Scientist: The target is an ester cyclase from a Chloroflexota bacterium, and the binder is an antibody Fv, VH plus VL.
Target sequence: MADSKQMARQSIDSFNRGALDEWAKTVADDAELVTPMAGTIKGREAIKGYFQQMRQTFPDAHIDVHDVIAEGNTVVVEYTFTGTHKGPMRTATGDTIPPTNKTLSGPALDIGVMDDKGQLKSLHQYFDTARGLQQLGLMPAPAVTSRA
Starting design, VH then VL: VH: QVQLLESGGKLVKPGGSLRLSCAASGFTFSNYDMIWIRQAPGKGLEWISYIFRDNGNKIYADSLMGRFTISRDNAKNSLYLQMNSLRTEDTAVYYCARDGGQSSEKDDQPGALDHWGQGTLVTVSS VL: DIVMTQSPLSLPVTPGEPASISCRSSQSLVFFFGNSLLEWYLQKPGQSPQLLIYLVSKRASGVPDRFSGSGSGTDFTLKISRVEAEDAGVYYCMQSFLVPDTFGGGTKVEIK
How does the starting design sit?

Colleague: Mostly through VL. In CDR-L1, F31, F32 and F33 lean on a target patch that includes A38, Y50, Q53, R90 and T91, while Q27 hydrogen-bonds to the target's Q52. In CDR-L3, F97 and L98 lie against the helix carrying G49, Q52, Q53 and Q56, and D101 forms a salt bridge with R90. VH adds CDR-H2: F52 touches the target's T96 and P98, N57 touches P99, and I59 touches P88. Residues are numbered straight along each chain. Structures and binding effects alike are computed, the effects judged by a model's view of the interface; nothing here is measured.

Scientist: Start with VH, in CDR-H2. If the mutation is F52V, is the binder expected to hold the target more firmly?

Colleague: No, less firmly, by prediction, so the starting design stays the reference. F52 rests on the target's T96 and P98. The model can't place V52 with confidence, so its new contacts are unknown. Valine is smaller and has no ring, so it probably covers less of this surface.

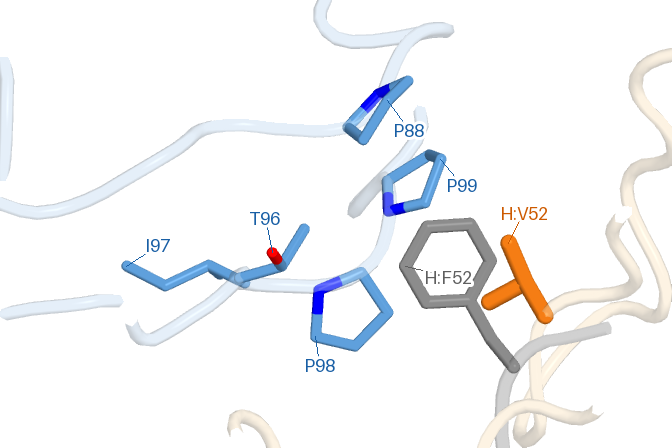
VH F52V in close-up, old side chain gray, new one orange, and the target's P88, T96, I97, P98 and P99 blue. Each close-up shows one of several predicted models, with close polar atoms joined by dashes; the description keeps to bonds found in a majority of the models.

Scientist: Now VL, in CDR-L3. True or false: the L98F variant is predicted to bind the target less tightly than the reference does.

Colleague: True, the prediction is less tight binding, and the reference is unchanged. L98 nestles against the target's Q52, Q53 and Q56, all on one helix. F98 has no reliable placement. Phenylalanine is just as greasy but bulkier, so a likely problem is room beside the helix.

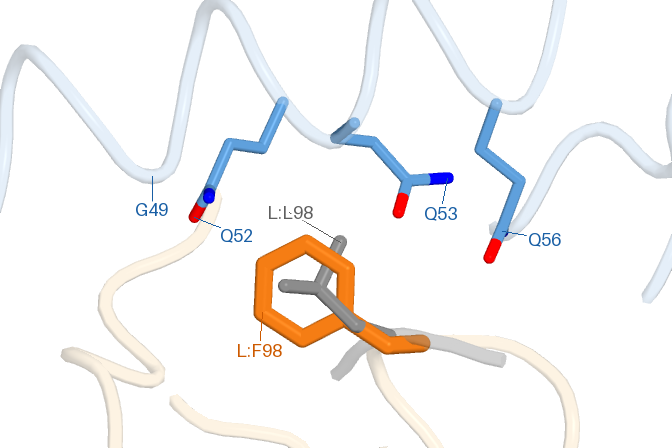
VL L98F in close-up, with the target's G49, Q52, Q53 and Q56.

Scientist: Same position, smaller and more polar. Quick q: does VL L98T make the predicted binding better?

Colleague: No, predicted binding gets worse, and the reference stays. The leucine being replaced still has its three glutamine neighbors, Q52, Q53 and Q56. The model is unsure where T98 goes. Threonine offers less greasy surface, which may leave that contact thinner.

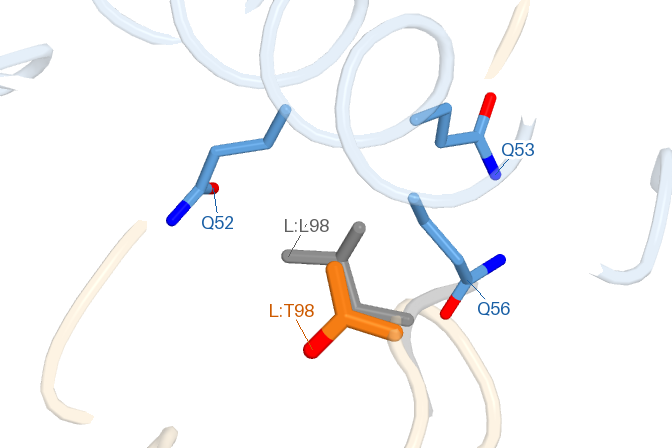
VL L98T in close-up, with the target's Q52, Q53 and Q56.

Scientist: Over to CDR-L1. Is VL F31L a predicted upgrade over the reference?

Colleague: No, it's a predicted downgrade, and it isn't carried forward. F31 lies across the target's Q53, R90 and T91. For L31 the model gives no dependable position. Leucine stays greasy but loses the flat aromatic ring, which can sit well against an arginine such as R90; that loss plausibly hurts.

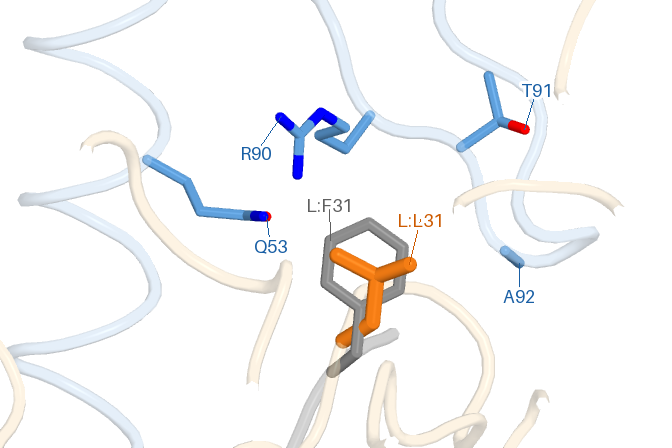
VL F31L in close-up, with the target's Q53, R90, T91 and A92.

Scientist: Back to L98 in CDR-L3, now with a ring plus a hydroxyl. If the mutation is VL L98Y, should the binder hold on more firmly?

Colleague: No, less firmly, the model predicts, so the reference is still the starting design. L98's contacts with the target's Q52, Q53 and Q56 are what's at stake, and Y98 can't be placed confidently. Like phenylalanine, tyrosine is larger than leucine, and its extra polar group doesn't rescue the prediction. Leucine's middling size seems to suit this spot.

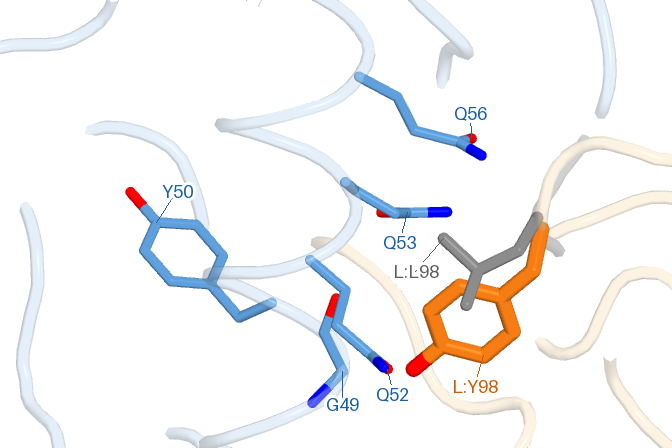
VL L98Y laid onto the earlier design's pose, with the target's G49, Y50, Q52, Q53 and Q56.

Scientist: This round has two mutations in CDR-L3, VL F97S and V99D. True or false: the double variant is predicted to bind less tightly than the reference.

Colleague: True, less tightly, by prediction, and the reference holds. F97 touches the target's G49 and Q53 and also makes a backbone hydrogen bond to Q53; V99 makes a backbone hydrogen bond to Q56. Neither new residue has a trustworthy position. Swapping a large ring for a small polar side chain probably costs greasy contact, but the two changes come together, so the blame can't be divided.

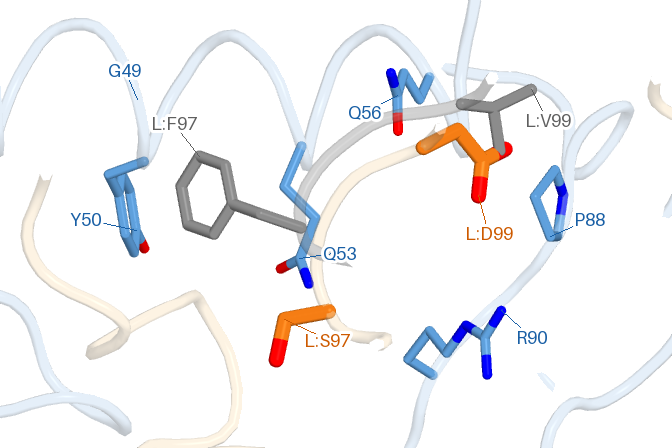
VL F97S and V99D in close-up, with the target's G49, Y50, Q53, Q56, P88 and R90.

Scientist: To VH and CDR-H2 again. Quick q: does N57S make the predicted binding better?

Colleague: Yes, predicted binding goes up, and N57S becomes part of the reference. Asparagine and serine both touch the target's P99, so that contact survives. Nearby, VH R53 now also reaches P98. Serine is smaller, which may let the loop settle closer, though the contacts alone don't prove it.

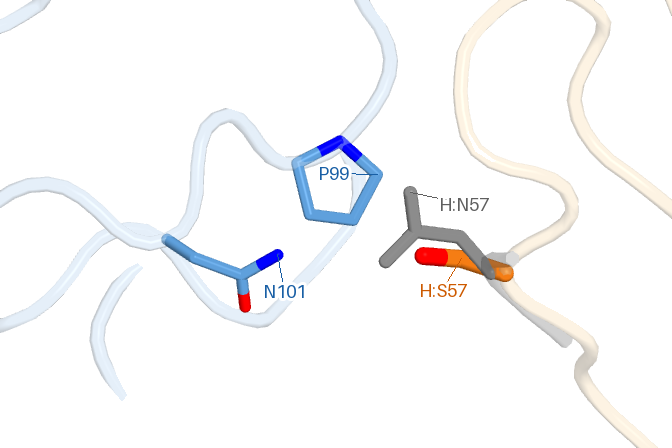
VH N57S in close-up, with the target's P99 and N101.

Scientist: From that new reference, the same position goes greasy. Is VH S57I a predicted upgrade?

Colleague: No, a predicted downgrade; S57 stays. Serine's contact is with the target's P99, and the model doesn't settle on a place for I57. A greasy side chain next to a proline sounds reasonable, but isoleucine is bulkier than serine, and this position may favor something small.

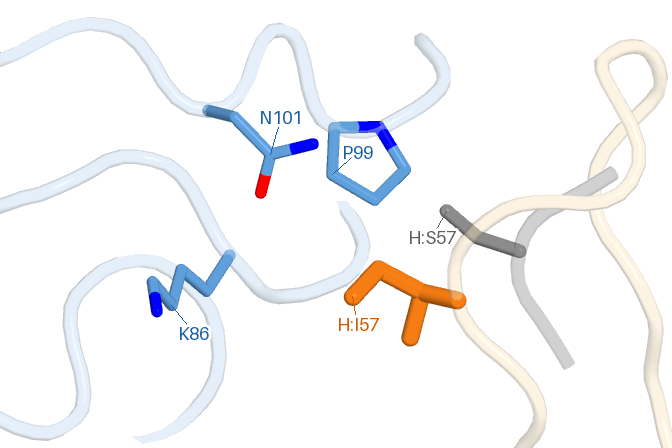
VH S57I in close-up, with the target's K86, P99 and N101.

Scientist: Two mutations in CDR-L1 this time, VL S28Y and F31L. If both go in, is the binder expected to hold more firmly?

Colleague: No, much less firmly, by prediction, and the reference is unchanged. S28 touches the target's E45 and A46, while F31 covers Q53, R90, T91 and A92. Neither replacement is placed with confidence. F31L alone already looks unfavorable on the starting design, so losing that ring probably contributes here. What S28Y adds can't be separated out.

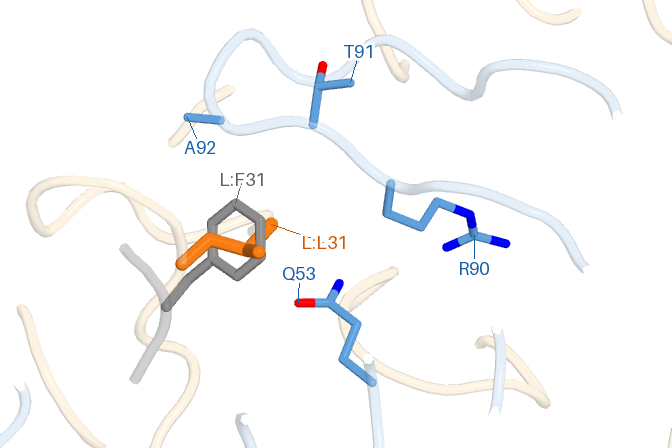
VL F31L in close-up, with the target's Q53, R90, T91 and A92.

Scientist: CDR-H3 hasn't come up yet. True or false: VH G101P is predicted to bind less tightly than the reference.

Colleague: False; predicted binding is roughly equal, so the reference is kept. G101 only grazes the target's D95, and P101 does the same. VH R53 loses its touch on P98, yet the prediction hardly moves. With so little contact at this position, a small effect is unsurprising.

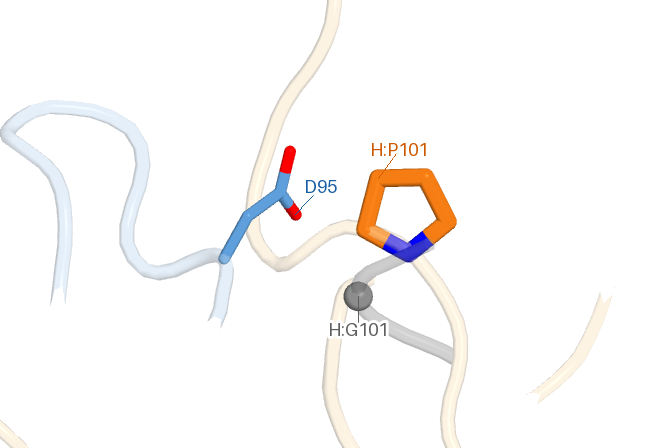
VH G101P in close-up, with the target's D95.

Scientist: V99 in CDR-L3 has a backbone hydrogen bond to the target's Q56 but no listed side-chain contact. Quick q: does VL V99F improve the predicted binding?

Colleague: Yes, predicted binding goes up by a large margin, and V99F joins N57S in the reference. The backbone hydrogen bond to Q56 stays, and the new ring also reaches the target's Q56, P88 and T96. Over in CDR-H3, VH P110 gains contact with G94. The larger greasy surface of phenylalanine is the likely source of the gain.

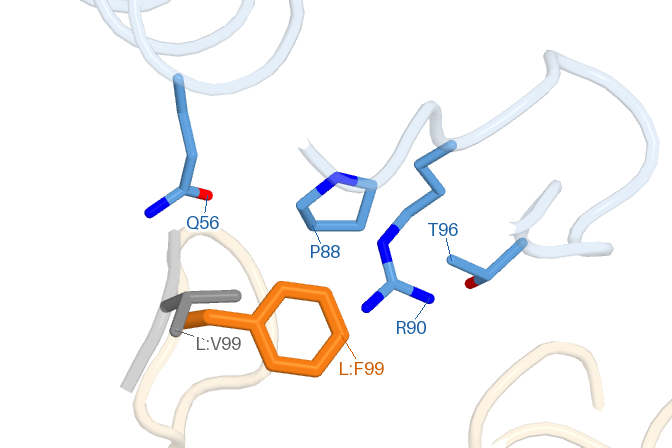
VL V99F in close-up, with the target's Q56, P88, R90 and T96.

Scientist: Next, a positive charge in CDR-H3, near the target's acidic D95. Is VH Q102R a predicted upgrade over the reference?

Colleague: No, it's a sideways move in the predictions, and the reference stays. Q102 has only a faint contact with D95. R102 rests against D95 and makes a backbone hydrogen bond to it, but VH P110 lets go of G94. The gain and the loss may offset each other. Opposite charges should attract, yet no salt bridge shows up in the model.

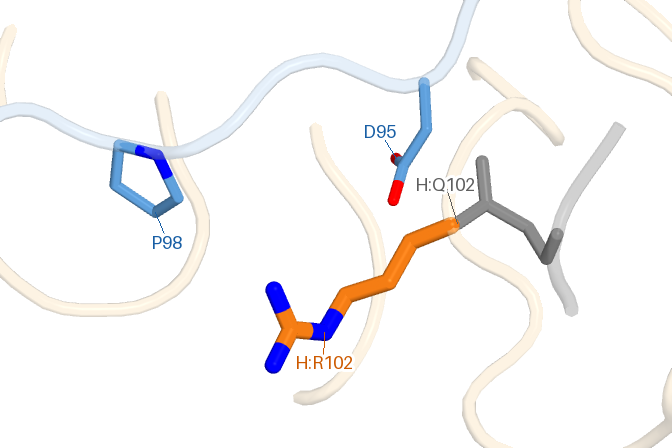
VH Q102R in close-up, with the target's D95 and P98.

Scientist: Another arginine, this time in CDR-L3. If the mutation is VL S96R, is a firmer hold expected?

Colleague: No, about as firm as before, by prediction, so S96 remains. Its backbone hydrogen bond to the target's R90 survives the change. R96 adds a side-chain hydrogen bond to G94's backbone and contact with R90, and VL L55 picks up T93. Against that, VH P110 loses G94, and two positive charges now sit close together. That repulsion probably eats into the gains.

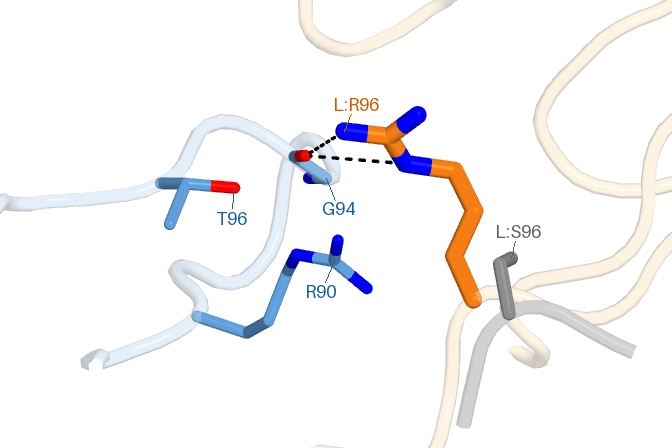
VL S96R in close-up, with the target's R90, G94 and T96.

Scientist: Lysine at the same place, with a CDR-L2 change alongside: VL V56A and S96K. True or false: this pair is predicted to bind less tightly than the reference.

Colleague: False; the prediction is roughly equal binding, and the reference stands. V56 and A56 both lack steady contact with the target. K96 keeps the backbone hydrogen bond to R90 and touches that residue, but again sets positive beside positive. Several contacts shift elsewhere: VL S28, L37 and L55 gain some, while VH R53, I59 and P110 lose some. Like-charge repulsion may again limit the benefit, though the pair doesn't isolate either mutation.

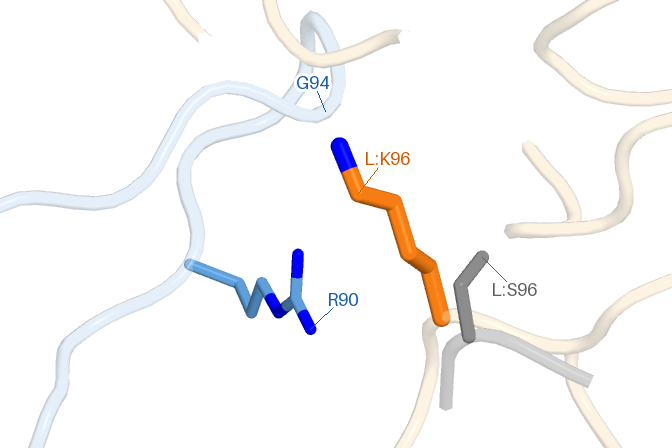
VL S96K in close-up, with the target's R90 and G94.

Scientist: Here's a pair away from the contact surface, VL N35T in CDR-L1 and V56A in CDR-L2. Quick q: does it make the predicted binding better?

Colleague: Yes, predicted binding goes up, and both mutations enter the reference. Neither position has steady contact with the target before or after, so the contacts don't explain the gain. An indirect effect within VL is possible, but nothing here shows one, and credit can't be assigned to either mutation.

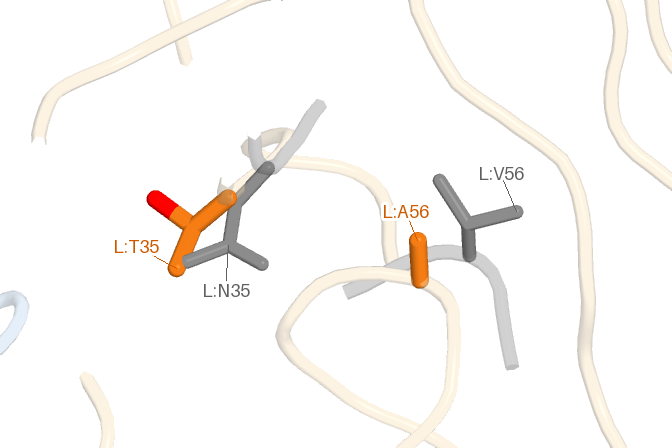
VL N35T and V56A in close-up, with no target residue near enough to be drawn.

Scientist: Back to the phenylalanine at position 99 in CDR-L3. Is VL F99L, greasy but without the ring, a predicted upgrade?

Colleague: No, it's a large predicted downgrade, and F99 stays. In the reference, F99 touches the target's Q56, P88, R90 and T96. L99 keeps the backbone hydrogen bond to Q56, but its side chain holds only P88. Greasiness alone seems insufficient; the broader ring probably matters because it covers more of the target.

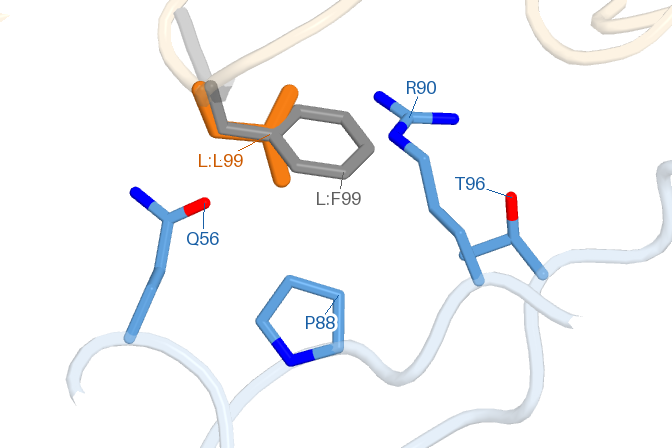
VL F99L in close-up, with the target's Q56, P88, R90 and T96.

Scientist: And VH F52 in CDR-H2 once more, this time keeping a ring but making it polar. If the mutation is F52H, is the binder expected to hold more firmly?

Colleague: No, far less firmly, by prediction, so F52 stays. In the current reference it touches the target's P88, T96, I97, P98 and P99. H52 keeps only P98, and neighboring VH D54 loses its own contact there. Histidine is smaller and more polar than phenylalanine, so it probably suits this proline-rich patch less well.

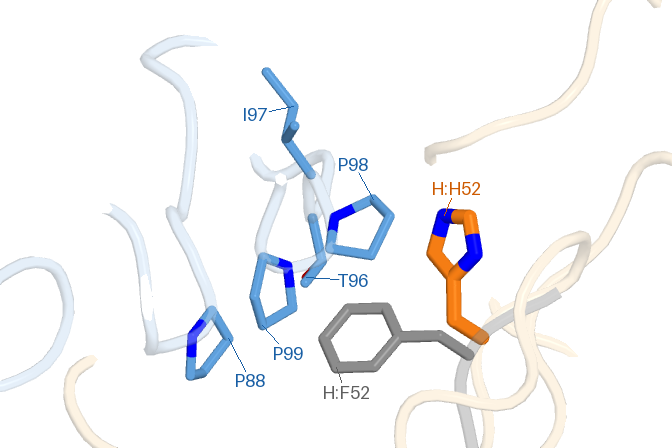
VH F52H in close-up, with the target's P88, T96, I97, P98 and P99.

Scientist: Which design is best overall, then?

Colleague: The reference carrying VH N57S with VL V99F, N35T and V56A. It is predicted to bind far better than the starting design, and the model is confident of its interface.
Final design, VH then VL: VH: QVQLLESGGKLVKPGGSLRLSCAASGFTFSNYDMIWIRQAPGKGLEWISYIFRDNGSKIYADSLMGRFTISRDNAKNSLYLQMNSLRTEDTAVYYCARDGGQSSEKDDQPGALDHWGQGTLVTVSS VL: DIVMTQSPLSLPVTPGEPASISCRSSQSLVFFFGTSLLEWYLQKPGQSPQLLIYLASKRASGVPDRFSGSGSGTDFTLKISRVEAEDAGVYYCMQSFLFPDTFGGGTKVEIK

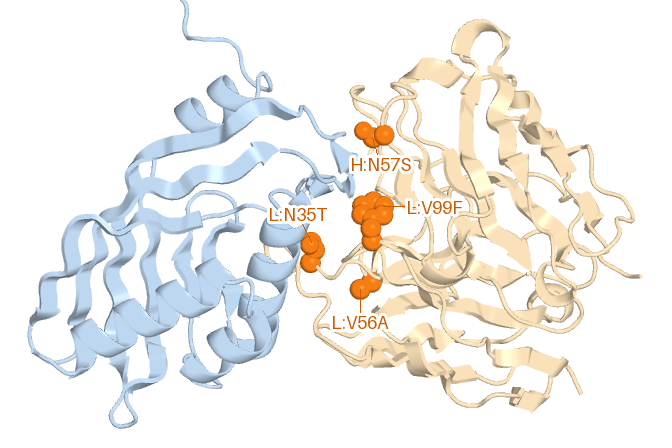
The whole final complex, target pale blue and binder pale orange, with side chains that differ from the start as orange spheres.

Scientist: What does this target want from a binder?

Colleague: The predictions favor broad aromatic side chains at three places. VH F52 covers the target's P88 and the T96 to P99 stretch, and both valine and histidine look worse there. VL F99 spans Q56, P88, R90 and T96, and leucine falls well short. VL F31 lies over Q53, R90 and T91, where leucine also looks worse.

Size has limits, though. Beside the target's helix, VL L98 is favored over phenylalanine, tyrosine and threonine, so a mid-sized greasy side chain seems best. At VH 57, near P99, small serine is favored over asparagine and isoleucine.

Charge needs care around R90. VL D101 pairs with it in the model, while arginine or lysine at VL 96 brings no predicted gain. VH R53 pairs with D95 in the final model, but neither salt bridge is tested by mutation. Changes at VH 101 and 102 barely shift the prediction.

Some lessons stay open. Keeping VL F97 looks sensible given its contacts, but F97S is only seen together with V99D. S28Y is only seen with F31L, and the benefit of N35T with V56A belongs to the pair. So the predictions favor keeping the aromatic anchors, fitting size to each spot, and avoiding extra positive charge beside R90.